The target is a universal stress protein from Fructilactobacillus. Its binding site spans a strand and neighbouring helices, with a hydrophobic patch bordered by charged side chains.

Target sequence: MYNEYKNILAPVDGSKYAEAAVAKAAEVAIRNEGRLDILSVINTTSFGFTYGVLSDDAITQIVDGELDYLKDLVKKISTKTGFENIHMHVRFGNPKNVITYDFPKDYHTDLIMMGATGKSAAERLLVGSTASYVNSHAKCDVMIVRTSLKNQPITK

Starting minibinder, 92 residues: SLTKAEKIEKEREAYLAILHKQIMDIIFGSSSAGSSGYGGEDDNFFMLNALKKLLKLKNKLKKAETEEEAEALFKEAMEAADEYYYLKALRQ

Predicted structure:
Amino acid sequence: MYNEYKNILAPVDGSKYAEAAVAKAAEVAIRNEGRLDILSVINTTSFGFTYGVLSDDAITQIVDGELDYLKDLVKKISTKTGFENIHMHVRFGNPKNVITYDFPKDYHTDLIMMGATGKSAAERLLVGSTASYVNSHAKCDVMIVRTSLKNQPITK
Amino acid sequence: SLTKAEKIEKEREAYLAILHKQIMDIIFGSSSAGSSGYGGEDDNFFMLNALKKLLKLKNKLKKAETEEEAEALFKEAMEAADEYYYLKALRQ
Repeated sequence: MYNEYKNILAPVDGSKYAEAAVAKAAEVAIRNEGRLDILSVINTTSFGFTYGVLSDDAITQIVDGELDYLKDLVKKISTKTGFENIHMHVRFGNPKNVITYDFPKDYHTDLIMMGATGKSAAERLLVGSTASYVNSHAKCDVMIVRTSLKNQPITK
Repeated sequence: SLTKAEKIEKEREAYLAILHKQIMDIIFGSSSAGSSGYGGEDDNFFMLNALKKLLKLKNKLKKAETEEEAEALFKEAMEAADEYYYLKALRQ
């Protein structure tokens, strides 16, 4: 009853660590009878967006690719769990700002659940730079997910 | 001075510049433009649908062969951009 998590945000970047966080977030949302928001942020601080060198076709492919990825992920979770209160989002911006401030403000996020590391070679670190920033600056509770649903090490 | 083909190309270039600016404004303005509450996928998709429509129209405009075709595509793109900003204003 107290300390319910009704609005759960799970940022994703295609890594197995982010997908483990989504799987756990779905279980939290189910237990709390809440909603799960999965979010992909297209980083506009990249060179291509900053200097306008991305073609219209490249932008379209990026957007469509992220949407297809999220649709598949939502389908996998809903098929496996029967949970239907799962919503997908694609936003443009700086991932640190969007995850920490913009999205939680818009959707009243109570809990952010994210993987400890992303896609980079820094996967050997304890916590990646985005996860570290979110954990240090978020105004809601943050869970850094390191293990699978069975609390086993995440395999590649 | 300008041939008919050169005049069409200059007009098309002007339309493309305006449309490119609209697309970039939507992209860079979208990070905090979500709805309040439980807007879900539908709220998020009005921006993405507008963006995809504008990109598609921009590609068609690049291929336009007449002033009439270019003008019609440009008007359609500006209507789509106007609709996006109208819907965005309603959500604030």

The structures and binding effects that follow are a model's best guesses, not measurements.

At the start, the binder's first helix rests Ile27 against target Phe49, Ile59 and Phe92. A loop follows, hydrogen bonding to target Arg91, Asp106 and Tyr107, and the second helix runs from target His89 to Asp56. Each round alters the baseline, the best design so far.

Q: Is predicted binding gained or reduced with binder Leu55 to Ala and Lys58 to His?

A: Greatly reduced. In the second helix, Leu55 lies against target Asp56, Ile59 and Thr60, while Lys58 forms a salt bridge with Asp56. The variant has no reliable bound arrangement. Alanine is short and histidine mostly neutral, so lost packing, lost charge or both could be responsible. The baseline stands.

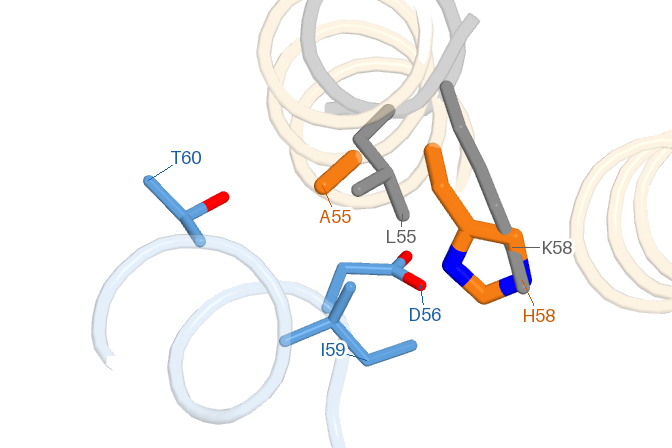
Leu55 to Ala and Lys58 to His near target Asp56, Ile59 and Thr60, with old side chains gray, new ones orange and target residues blue. The close-ups each come from a single predicted structure, whose polar contacts are dashed; the text counts only contacts that most of the models share.

Q: After binder Ser35 to Gln, how well is the design expected to bind?

A: Probably about as well as before. This loop serine only grazes target Asp106 and Tyr107, and glutamine only grazes Arg91 and Asp106, so little seems to depend on the side chain. Binder Ile27 loses touch with target Ile59 at no evident cost. Serine stays.

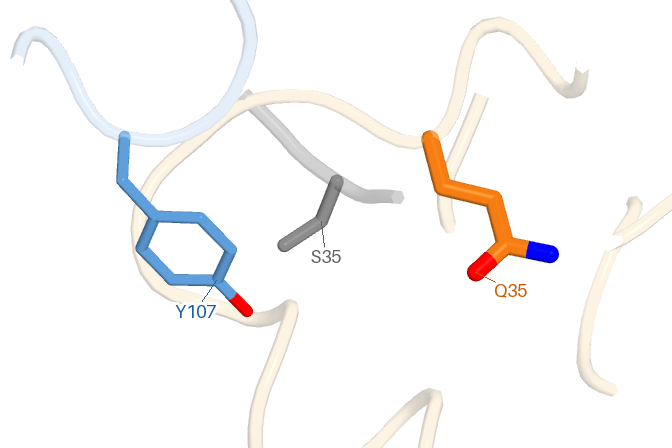
Ser35 to Gln near target Tyr107.

Q: Does binder Leu51 to Met compromise predicted binding?

A: Yes, severely. Leu51 sits in the second helix against target Phe92, and with methionine the model cannot place the binder with confidence. Both are hydrophobic, but branched leucine may brace the aromatic ring better than a flexible, linear chain. Leucine stays.

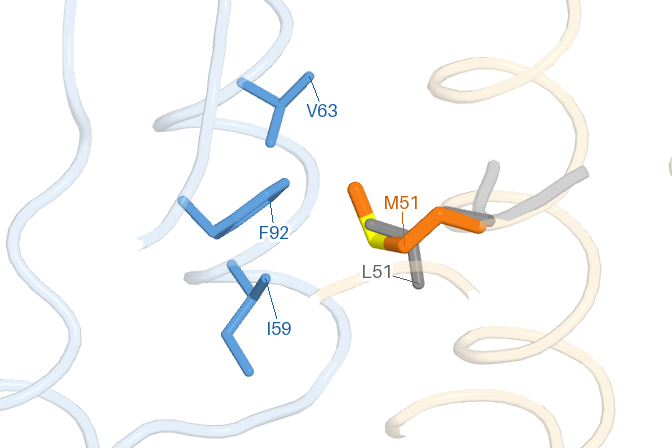
Leu51 to Met near target Ile59, Val63 and Phe92.

Q: What word describes the predicted binding consequence of binder Ser31 to Glu with Asn44 to Gln?

A: Decline. The backbone of loop residue Ser31 hydrogen bonds to target Arg91. Asn44, in the second helix, touches target His89 and bonds to the backbone of Val90. The variant's placement is uncertain. Either longer side chain might fit poorly against the strand, and we keep neither.

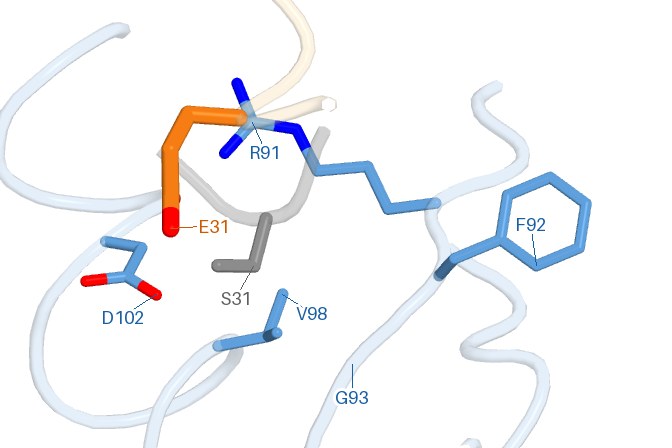
Ser31 to Glu near target Arg91, Phe92 and Asp102.

Q: How is the computed favourability of binding affected by binder Asn44 to Asp and Phe45 to Met?

A: It goes up. Asp44 gives up the bond to target Val90 but still touches His89, now hydrogen bonds to His89 and Tyr107, and forms a salt bridge with Arg91. A negative charge plausibly suits this cluster of donors. Next door, Phe45's contact with target Met88 gives way to Met45's with Leu67. This round cannot divide the credit, and both replacements enter the baseline.

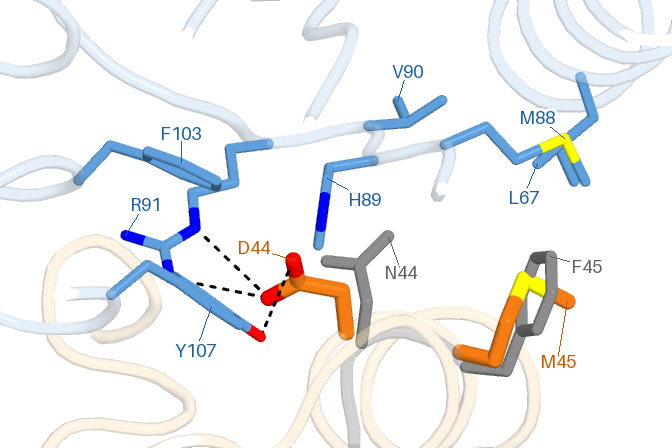
Asn44 to Asp and Phe45 to Met near target Leu67, His89, Arg91 and Tyr107.

Q: With binder Gly40 to Phe and Leu51 to Met, do we expect a better, worse or equivalent binder?

A: A worse binder. The backbone of loop residue Gly40 bonds to target Tyr107, whereas phenylalanine finds no lasting partner. Met51 touches Phe92 and also Val63, but the binder shifts on the target. Methionine can evidently reach the patch in this background, though both variants carrying it fare poorly. Losing glycine's flexibility may also hurt. Both are dropped.

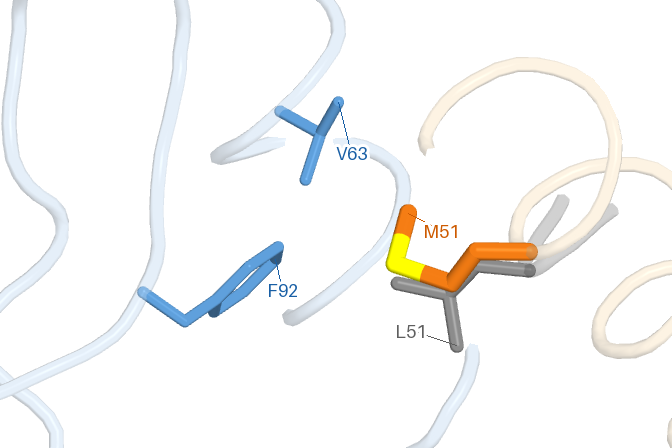
Leu51 to Met near target Val63 and Phe92.

Q: Is modelled binding gained or reduced with binder Asp44 to Asn?

A: Reduced. Asparagine still touches and hydrogen bonds to target His89, but the links to Arg91 and Tyr107 vanish, and binder Met45 leaves target Leu67. Because this reversal changes only position 44, it shows that aspartate contributes, most likely through its charge. Asp44 stays.

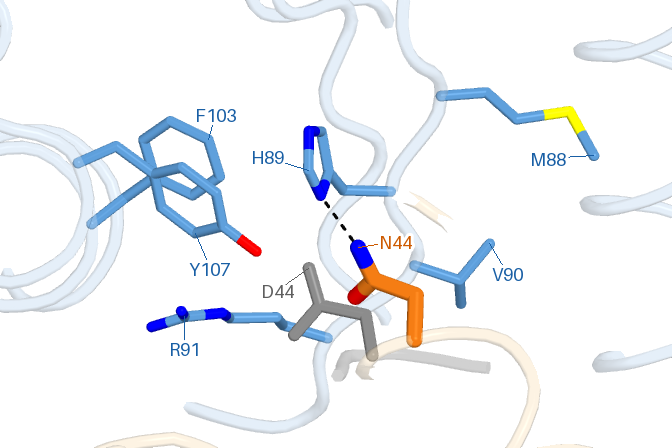
Asp44 to Asn near target His89, Arg91 and Tyr107.

Q: After binder Lys52 to His and Leu55 to Phe, how well should the design bind?

A: Probably far less well than before. Lys52 lies along target Val63 and pairs with Asp64, while Leu55 meets Asp56 and Ile59. No dependable complex emerges for the variant. Histidine probably cannot sustain the salt bridge, and phenylalanine may crowd the facing helix. As in the first round, a lysine and Leu55 change together, so the blame is unresolved. The baseline stands.

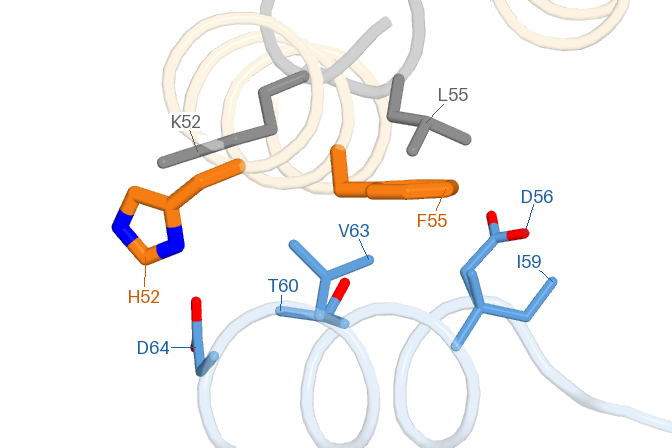
Lys52 to His and Leu55 to Phe near target Asp56, Ile59, Val63 and Asp64.

Q: Does binder Ala33 to Leu compromise predicted binding?

A: No, it strengthens it. This loop alanine merely brushes target Arg91 and Asp106. Leucine settles against the arginine, presumably using its hydrocarbon stem, and bonds through its backbone to Asp106. Binder Ser32 now touches target Asp102. The binder's own Arg91, in its third helix, gains a hydrogen bond to target Tyr107, despite coming close to the like charge of target Arg91. Leu33 joins the baseline.

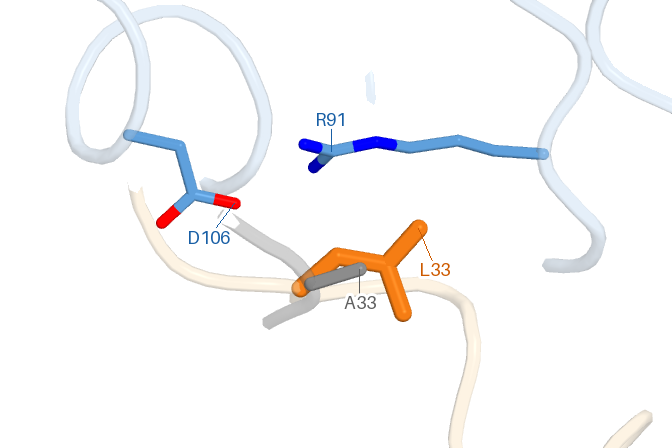
Ala33 to Leu near target Arg91 and Asp106.

Q: What is the expected binding consequence of binder Ser32 to His with Leu54 to Ile?

A: Negligible. His32 loses serine's contact with target Asp102, and position 54, in the second helix, has no stable target contact either way. Binder Ser30 and Ser31 lose hydrogen bonds to target Arg91 and Phe92. Gains may offset this: binder Phe28 reaches target Phe49, Leu48 reaches Val63, and Asp44 adds a backbone bond to Tyr107. Neither replacement is kept.

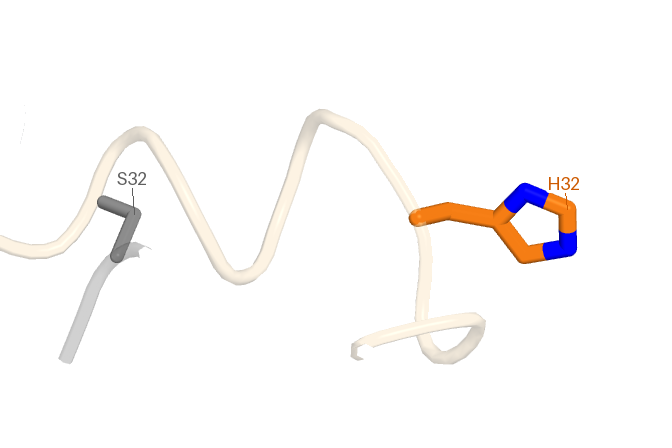
Ser32 to His, with the old binder overlaid on the new pose and no target residue near enough to draw.

Q: How is the computed favourability of binding affected by binder Ser32 to Asp and binder Arg91 to Met?

A: It goes down sharply. Neither new residue holds a target contact. Methionine removes the like-charge encounter but also the bond to target Tyr107. Binder Ser31 loses target Asp102, and Leu33 loses Arg91 and Asp106, although Phe28 gains Phe49. Since histidine was tolerated at 32, losing serine seems insufficient as an explanation. Repulsion from the target's aspartates, loss of the arginine, or both may matter. The baseline stands.

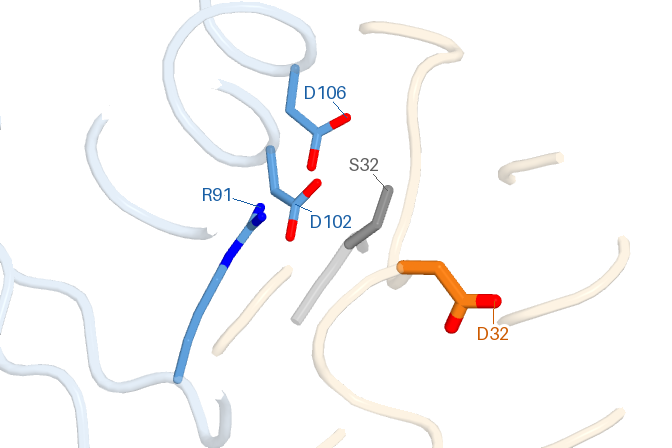
Ser32 to Asp near target Arg91, Asp102 and Asp106.

Q: With binder Ala17 to Pro and Leu48 to Ile, is the prediction better, worse or equivalent?

A: A better binder. In the second helix, Leu48 touches target Leu67 and Val90. Isoleucine keeps both and adds Val63, perhaps because branching nearer the backbone fits this patch. Position 17, in the first helix, makes no persistent target contact, so any effect of proline is presumably indirect. Both are carried forward, their separate shares unknown.

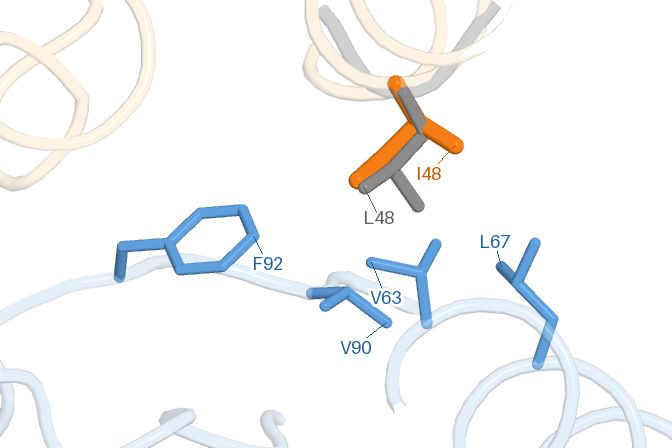
Leu48 to Ile near target Val63, Leu67, Val90 and Phe92.

Q: Is predicted binding gained or reduced with binder Glu9 to Gln and Ile48 to Leu?

A: Reduced. Position 9, in the first helix, stays clear of the target. Leucine touches the same Val63, Leu67 and Val90, so reaching Val63 cannot alone explain a preference for isoleucine. The binder shifts, gaining contacts to target Met88, Leu67 and Asp57, while its Ser30 and Ser31 lose bonds to target Arg91 and Phe92. Both replacements are dropped.

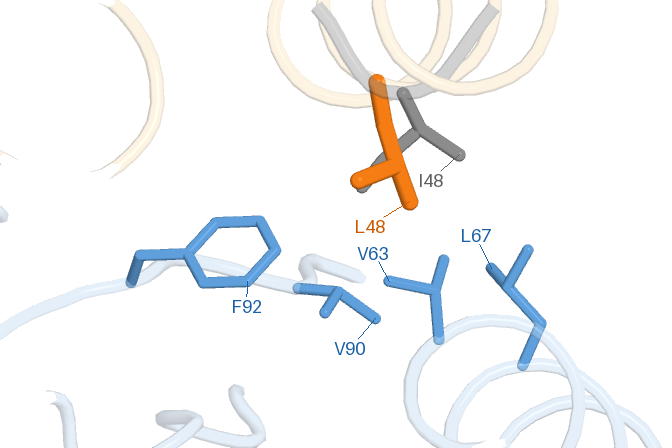
Ile48 to Leu near target Val63, Leu67, Val90 and Phe92.

Q: After binder Ile48 to Leu and Ala50 to Lys, how well is the design expected to bind?

A: Probably less well than before. Leucine again keeps the same partners, and nearby position 50 engages none before or after. Binder Ser30 and Met47 lose target Phe92, and binder Arg91 loses target Tyr107. Both reversals to leucine do worse, suggesting that isoleucine seats the helix better, though neither tests it alone. The baseline stands.

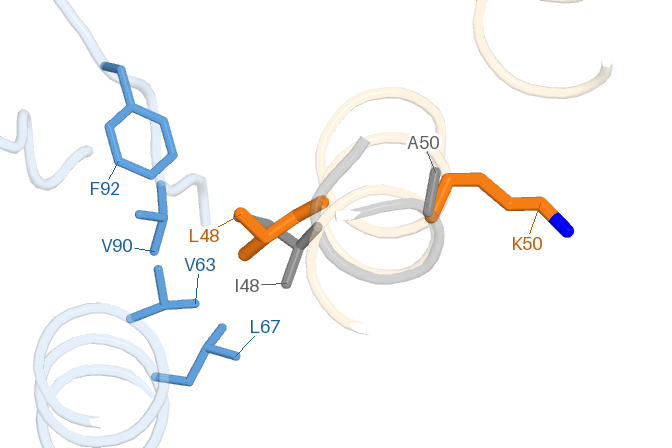
Ile48 to Leu and Ala50 to Lys, with target Val63, Leu67, Val90 and Phe92.

Q: Does binder Ser31 to Lys with Asp43 to Glu compromise predicted binding?

A: Yes, it does. Ser31 hydrogen bonds to target Arg91, Phe92 and Asp102. Lysine holds none of these, and its loop neighbours Ser30, Ser32 and Leu33 lose contacts too. Position 43, in the second helix, only skims target Tyr107 with either acid. Long side chains of either charge at 31 have now accompanied declines, hinting at a size limit, although neither was tried alone. Neither replacement is kept.

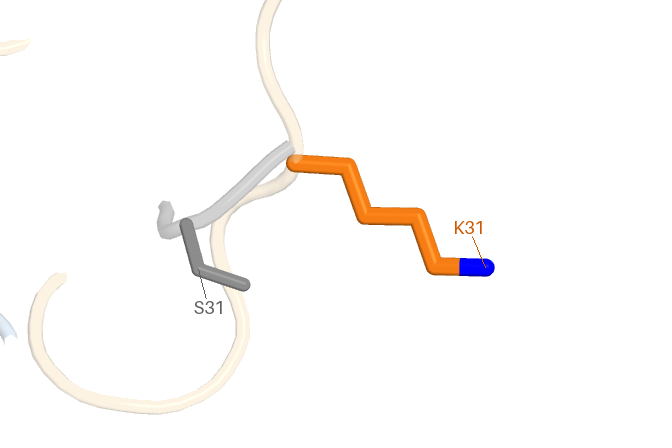
Ser31 to Lys, with the old binder overlaid on the new pose and no target residue near enough to draw.

The best design overall carries Ala17 to Pro, Ala33 to Leu, Asn44 to Asp, Phe45 to Met and Leu48 to Ile. It has a confidently modelled interface and is predicted to bind far better than the start.

Final sequence: SLTKAEKIEKEREAYLPILHKQIMDIIFGSSSLGSSGYGGEDDDMFMINALKKLLKLKNKLKKAETEEEAEALFKEAMEAADEYYYLKALRQ

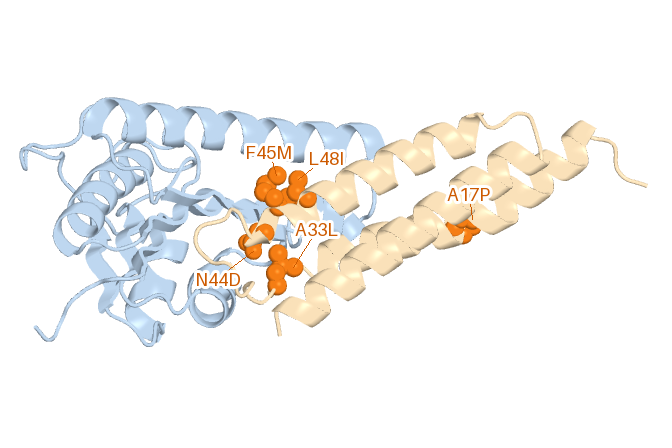
The final complex, with the target pale blue, the binder pale orange and side chains that differ from the start as orange spheres.

So what does this target want? The predictions favor aspartate at binder position 44, facing target His89, Arg91 and Tyr107, and leucine at 33 against target Arg91. They favor branched hydrophobic side chains on the patch: binder Ile27 and Leu51 at target Phe92, and probably Ile48 among Val63, Leu67 and Val90. On evidence from paired replacements, they also favor keeping binder Ser31 small, Leu55 as it is, and Lys52 and Lys58 opposite target Asp64 and Asp56.

The predictions argue against methionine at binder position 51 and a neutral amide at 44. More tentatively, they discourage bulk at 31 or 40, an acid at 32, and removing the binder's Arg91.